The target, a bacterial purine nucleoside phosphoramidase: MGCLFCNIISGEIPSDKVYEDDSIYVFKDIDPQAPVHLLIIPKLHISSLDEVGEEHKELLSHILLKVKDFAEEFNLEKGYRLVVNTKEDGGQSVAHLHFHLLGGRSMQWPPG

The starting binder, a nanobody: EVKLVESGGGLVQPGGSLRLSCAASGRISSKAVYGWYRQTPGKQRDLVAGIMYSGVTQYGDSVKGRFTISRDNTKNTVYLQMNSLKPEDTAVYYCAALDYEPGTYEGTDYWGQGTQVTVSS

The site is mostly loop: target residues G11 to D16, D29 to D31, S93 and V94. Helical L4 and I8 and strand residues H37, L39 and H100 complete a surface that mixes nonpolar and acidic side chains. Numbering runs sequentially along each chain, with no antibody scheme. Every structure and every shift in binding here is computed, not measured.

Is changing M to F at binder position 52 worth pursuing? No, it is predicted to bind worse. Neither the starting design nor this CDR2 variant settles into a reliable pose, so contacts cannot explain the loss. M52 stays.

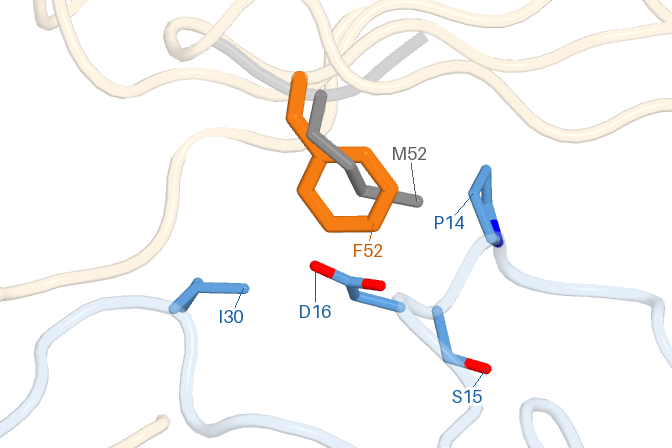
M to F at position 52, with the old side chain in gray, the new one in orange, and target P14, S15, D16 and I30 in blue. These views use one predicted model apiece and draw its polar contacts as dashes; a bond that most other predictions lack is treated as absent in the text.

Is Y to S at position 53 beneficial, detrimental or neutral? Beneficial, by prediction, and this becomes the best design so far. The binder now has a credible pose, although S53 in CDR2 makes no lasting target contact. The gain may come from removing a bulky ring that was in the way.

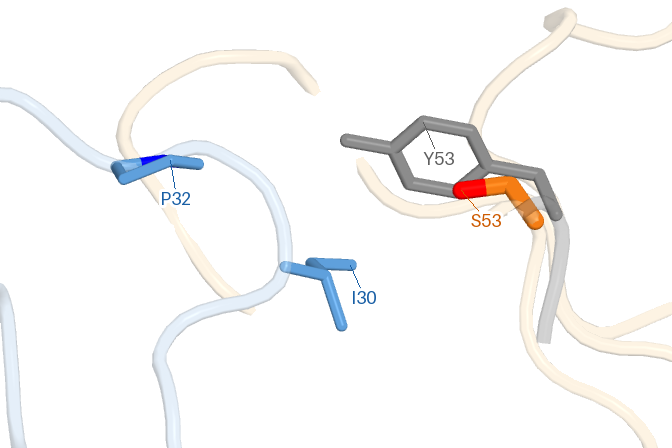
Y to S at position 53, with target I30 and P32.

Is Y to R at position 105 worth synthesizing for tighter binding? No, it is expected to bind worse than the best design so far. Y105 in CDR3 lies against target L4, F5, I30, L39 and V94 and hydrogen-bonds to D29. With arginine the pose becomes uncertain. Although arginine could pair with D29, its charge probably suits these nonpolar surroundings poorly.

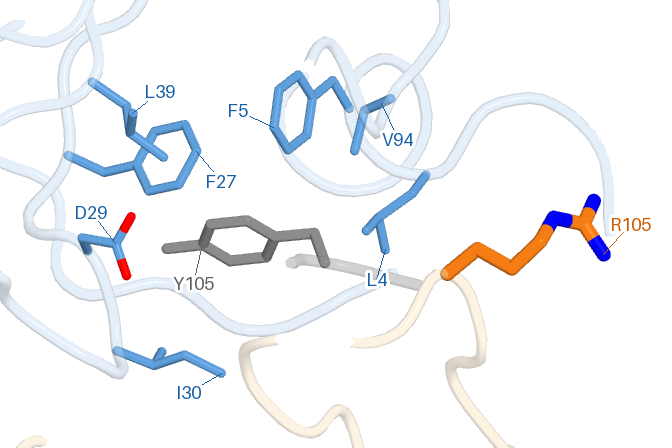
Y to R at position 105, overlaid on the earlier pose among target L4, F5, D29, I30, L39 and V94.

Does Y to T at position 34 deserve a follow-up? No, predicted binding is far worse. Y34 in CDR1 only grazes target P14, yet the threonine variant cannot be placed reliably. So light a contact does not explain the loss; the ring may support the binder's own loops.

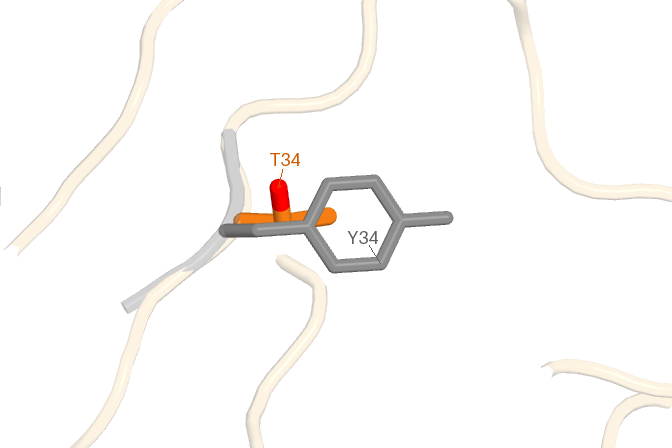
Y to T at position 34, with no target residue near enough to draw.

Does V to R at position 56 help, hurt or do neither? It hurts predicted binding. V56 in CDR2 rests against target D16, and arginine leaves no dependable pose. A nearby acid does not guarantee a salt bridge, and the compact valine may simply fit better.

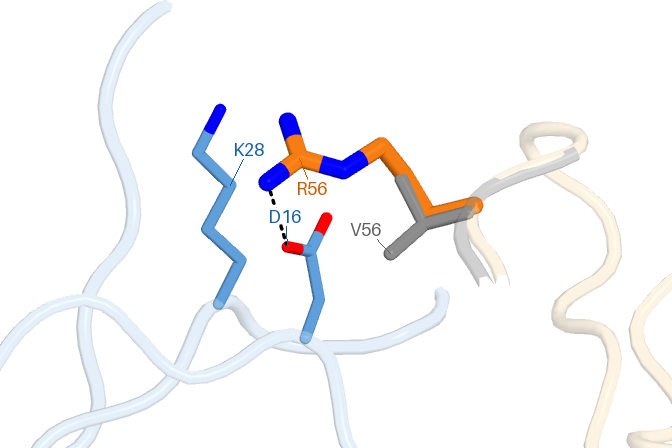
V to R at position 56, with target D16 and K28.

Would P to S at position 102 be worth making for a tighter complex? Probably not; computed binding is about the same. P102 in CDR3 brushes target D31, whereas serine sits against it and adds a hydrogen bond. That bond may only repay the cost of displacing water or loosening the loop. P102 stays.

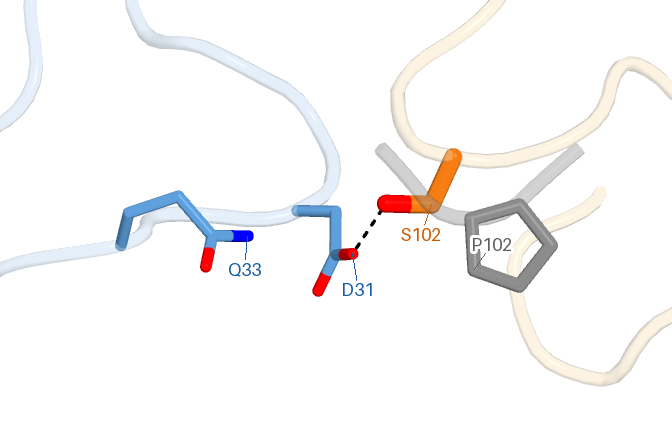
P to S at position 102, with target D31 and Q33.

Is D to E at position 109 worth taking further? Not for binding, which is predicted to be essentially unchanged. Neither acid keeps a steady target contact from this CDR3 position, so the extra methylene seems to offer nothing. D109 stays.

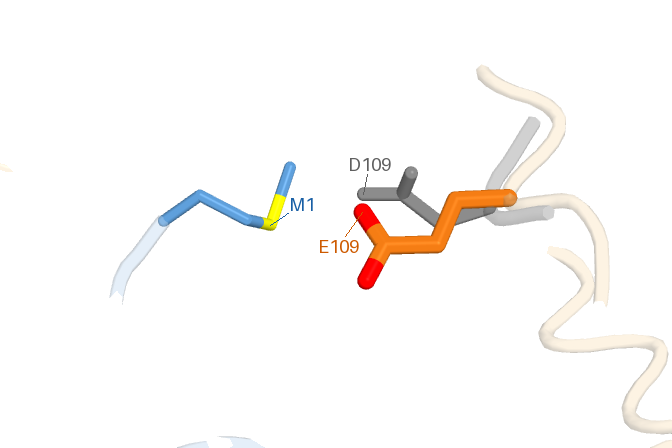
D to E at position 109, with target M1.

Which describes L to W at position 98: beneficial, detrimental or neutral? Beneficial in the prediction, and W98 joins S53 in the best design so far. Leucine at this CDR3 position contacts target I13, while tryptophan covers both I13 and P14. The broader nonpolar contact apparently outweighs the loss of binder Y105's hydrogen bond to target D29.

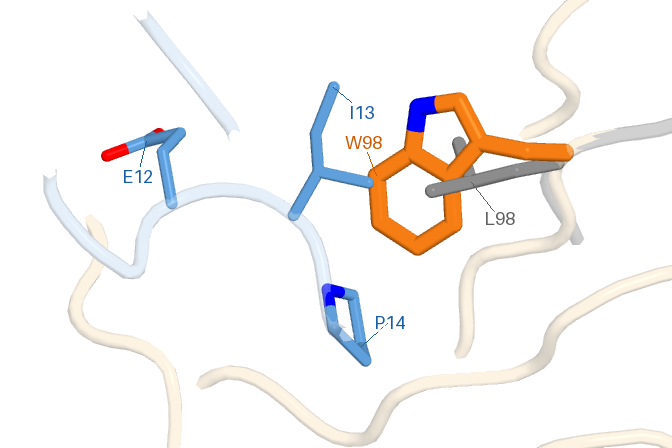
L to W at position 98, with target E12, I13 and P14.

If tighter binding is the goal, is G to V at position 107 worth synthesizing? Yes, predicted binding is far better, and V107 is carried forward. Glycine here in CDR3 has no steady contact, and valine just reaches target L4. Binder Y105 regains its hydrogen bond to target D29, but loses contact with L4 and F5 and a hydrogen bond to the I30 backbone. These exchanges hardly explain so large a gain; valine may also stiffen the loop in a useful shape.

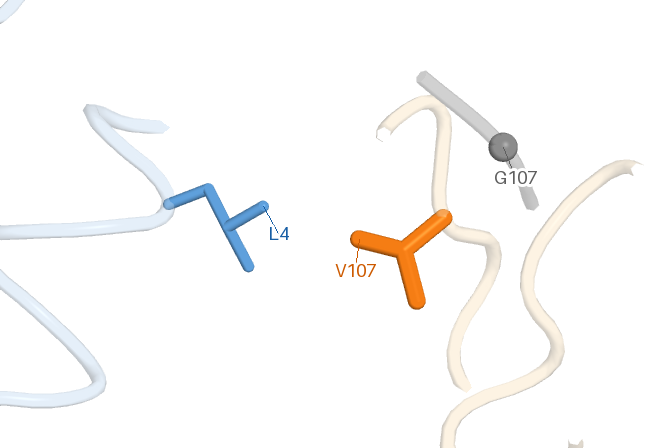
G to V at position 107, with target L4.

Is there reason to pursue W to Y at position 98? Not for binding; the prediction is about level, and W98 stays. In the best design so far, tryptophan now lies against target E12 and I13. Tyrosine meets target M1, I13 and P14, and binder D109 also picks up M1. Either aromatic ring seems able to cover this patch.

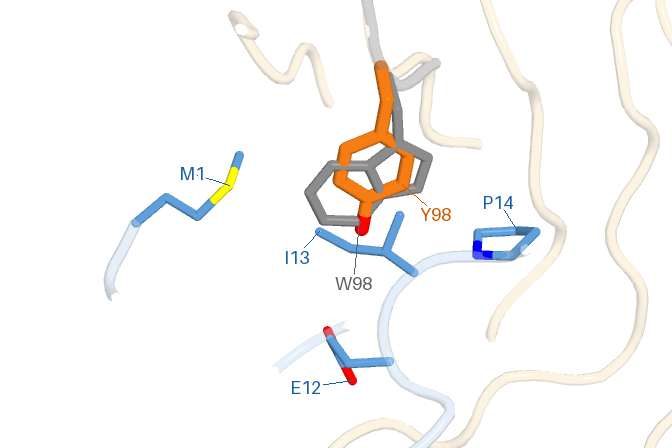
W to Y at position 98, with target M1, E12, I13 and P14.

Is V to L at position 107 a gain, a loss or neither? A predicted loss. Leucine presses against target L4, which valine only skims, so more contact is not always better. Valine's compact, beta-branched shape may hold the loop better than either leucine or glycine.

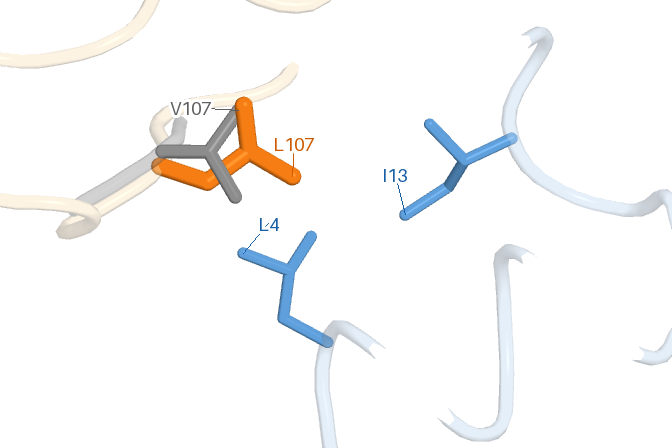
V to L at position 107, with target L4 and I13.

Does Y to D at position 100 merit synthesis as a tighter binder? No, it is expected to bind far worse. Y100 in CDR3 rests on target L4 and I30, and the aspartate variant has no trustworthy pose. The likely cause is trading a broad ring for a short, charged group beside nonpolar residues.

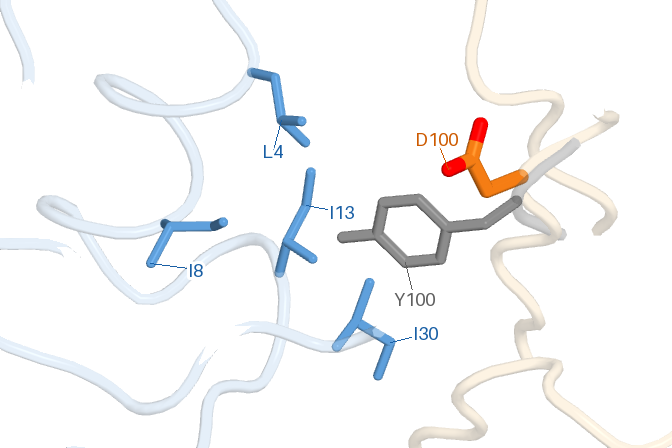
Y to D at position 100, overlaid on the earlier pose with target L4, I8, I13 and I30.

Is Y to G at position 34 worth pursuing? No, modelled binding is worse. Both residues make only glancing contact with target P14, so the interface offers no clear reason. A structural role for tyrosine remains plausible, though size alone cannot explain why threonine costs more than glycine.

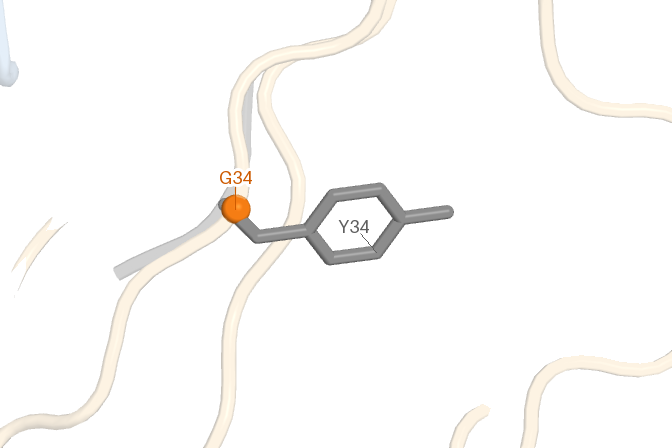
Y to G at position 34, with no target residue close enough to show.

Is W to L at position 98 beneficial, detrimental or neutral with V107 in place? Detrimental, by prediction. Leucine keeps target I13 but lets go of E12. Binder L47 gains contact with target E12, and binder Y105 with target L4 and F5, without making up the difference. This again suggests that position 98 favors an aromatic ring.

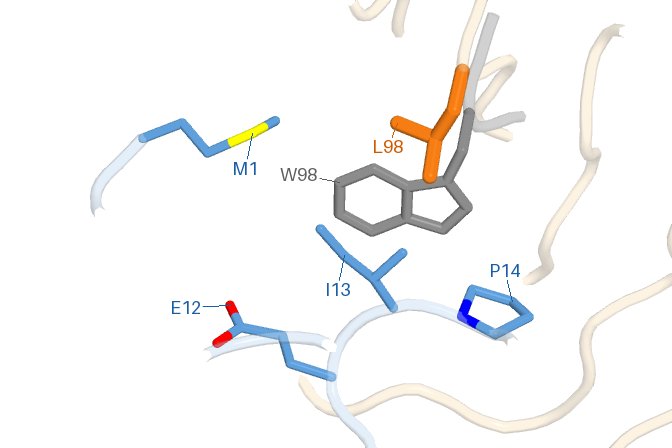
W to L at position 98, with target M1, E12, I13 and P14.

Should M to R at position 52 be made in search of tighter binding? No, computed binding is far worse. Methionine lies against target P14 and S15, whereas arginine moves to D16 and forms a salt bridge. An ion pair that must compete with water is probably a poor replacement for that packing.

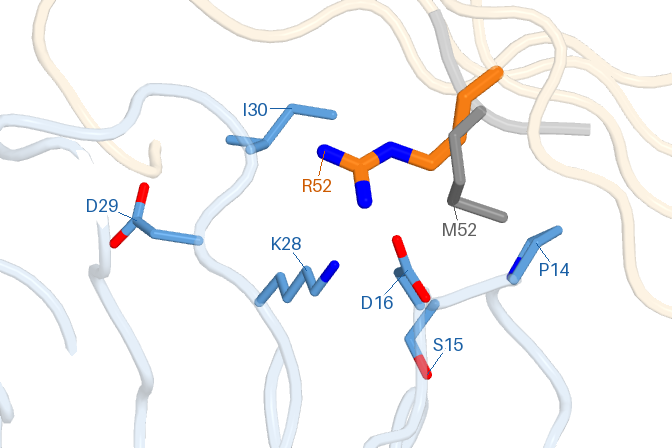
M to R at position 52, with target P14, S15, D16, K28, D29 and I30.

Does M to K at position 52 deserve further work? No, it too is predicted to bind far worse. Methionine's contacts with target P14 and S15 give way to an uncertain pose. Lysine is similarly long and flexible, which points to its charge as the problem.

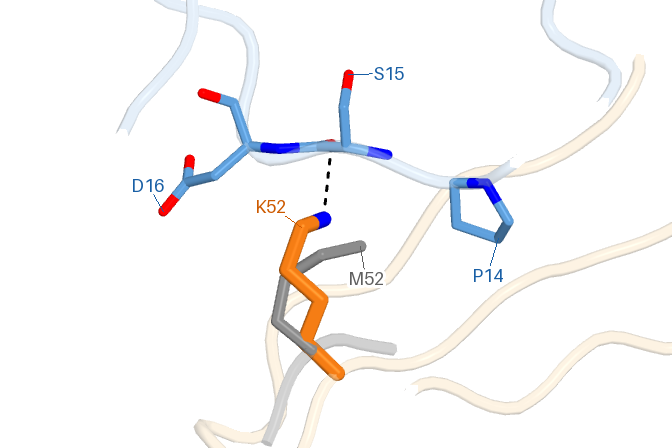
M to K at position 52, with target P14, S15 and D16.

Is G to D at position 50 helpful, harmful or neutral? Very harmful to predicted binding. G50 in CDR2 lightly touches target P14, and with aspartate no reliable pose emerges. There may be little room for a side chain here, especially a charged one.

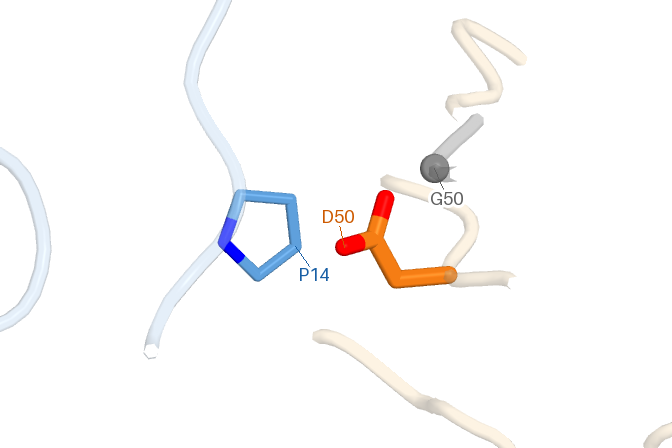
G to D at position 50, with target P14.

Is M to S at position 52 worth synthesizing for higher affinity? No, it is expected to bind worse. Serine exchanges the packing on target P14 and S15 for a hydrogen bond to D16. Binder S54 also bonds to D16, binder Q58 takes over from L47 against target P14, and binder Y105 gains target I30. These additions apparently cannot replace methionine's fit.

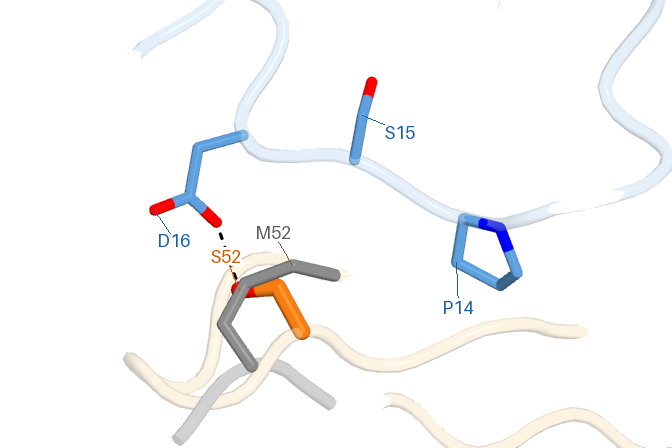
M to S at position 52, with target P14, S15 and D16.

The best design overall carries Y to S at position 53, L to W at position 98 and G to V at position 107. Its interface is modelled with confidence, and it is predicted to bind far better than the start.

Its sequence: EVKLVESGGGLVQPGGSLRLSCAASGRISSKAVYGWYRQTPGKQRDLVAGIMSSGVTQYGDSVKGRFTISRDNTKNTVYLQMNSLKPEDTAVYYCAAWDYEPGTYEVTDYWGQGTQVTVSS

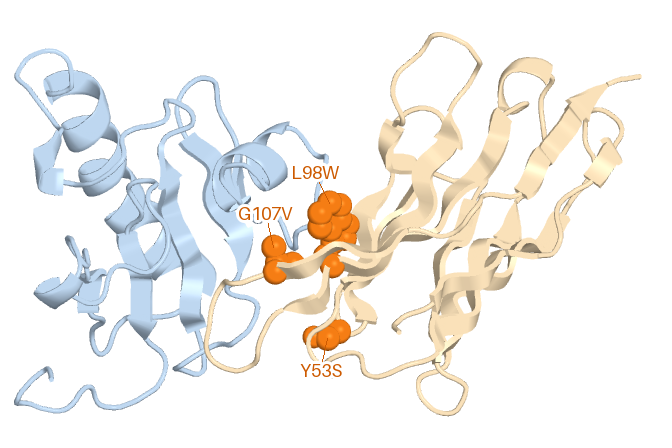
The final complex, with the target in pale blue, the binder in pale orange, and binder S53, W98 and V107 as orange spheres.

The predictions favor a binder that covers the target's E12 to D16 loop with uncharged, well-fitting side chains. Binder position 98 needs an aromatic ring, W or Y, against target I13. Position 52 does best with methionine on target P14 and S15, ahead of aromatic, small polar or positive replacements. In the final model, binder V33 and L47 also meet target P14 and binder V56 meets target D16, while binder Y37 and Q58 hydrogen-bond to the target backbone at E12 and S15, respectively.

Two CDR3 tyrosines carry the rest of the modelled interface: Y100 on target L4 and I30, and Y105 against target V94 with a hydrogen bond to D29. Positions with little direct contact matter too, and the predictions favor tyrosine at 34, glycine at 50, serine at 53 and valine at 107, while tolerating the changes tried at 102 and 109. They argue against positive charge at 52, 56 or 105 despite the nearby target acids, against aspartate at 50 or 100, and against giving up good packing for a new polar bond.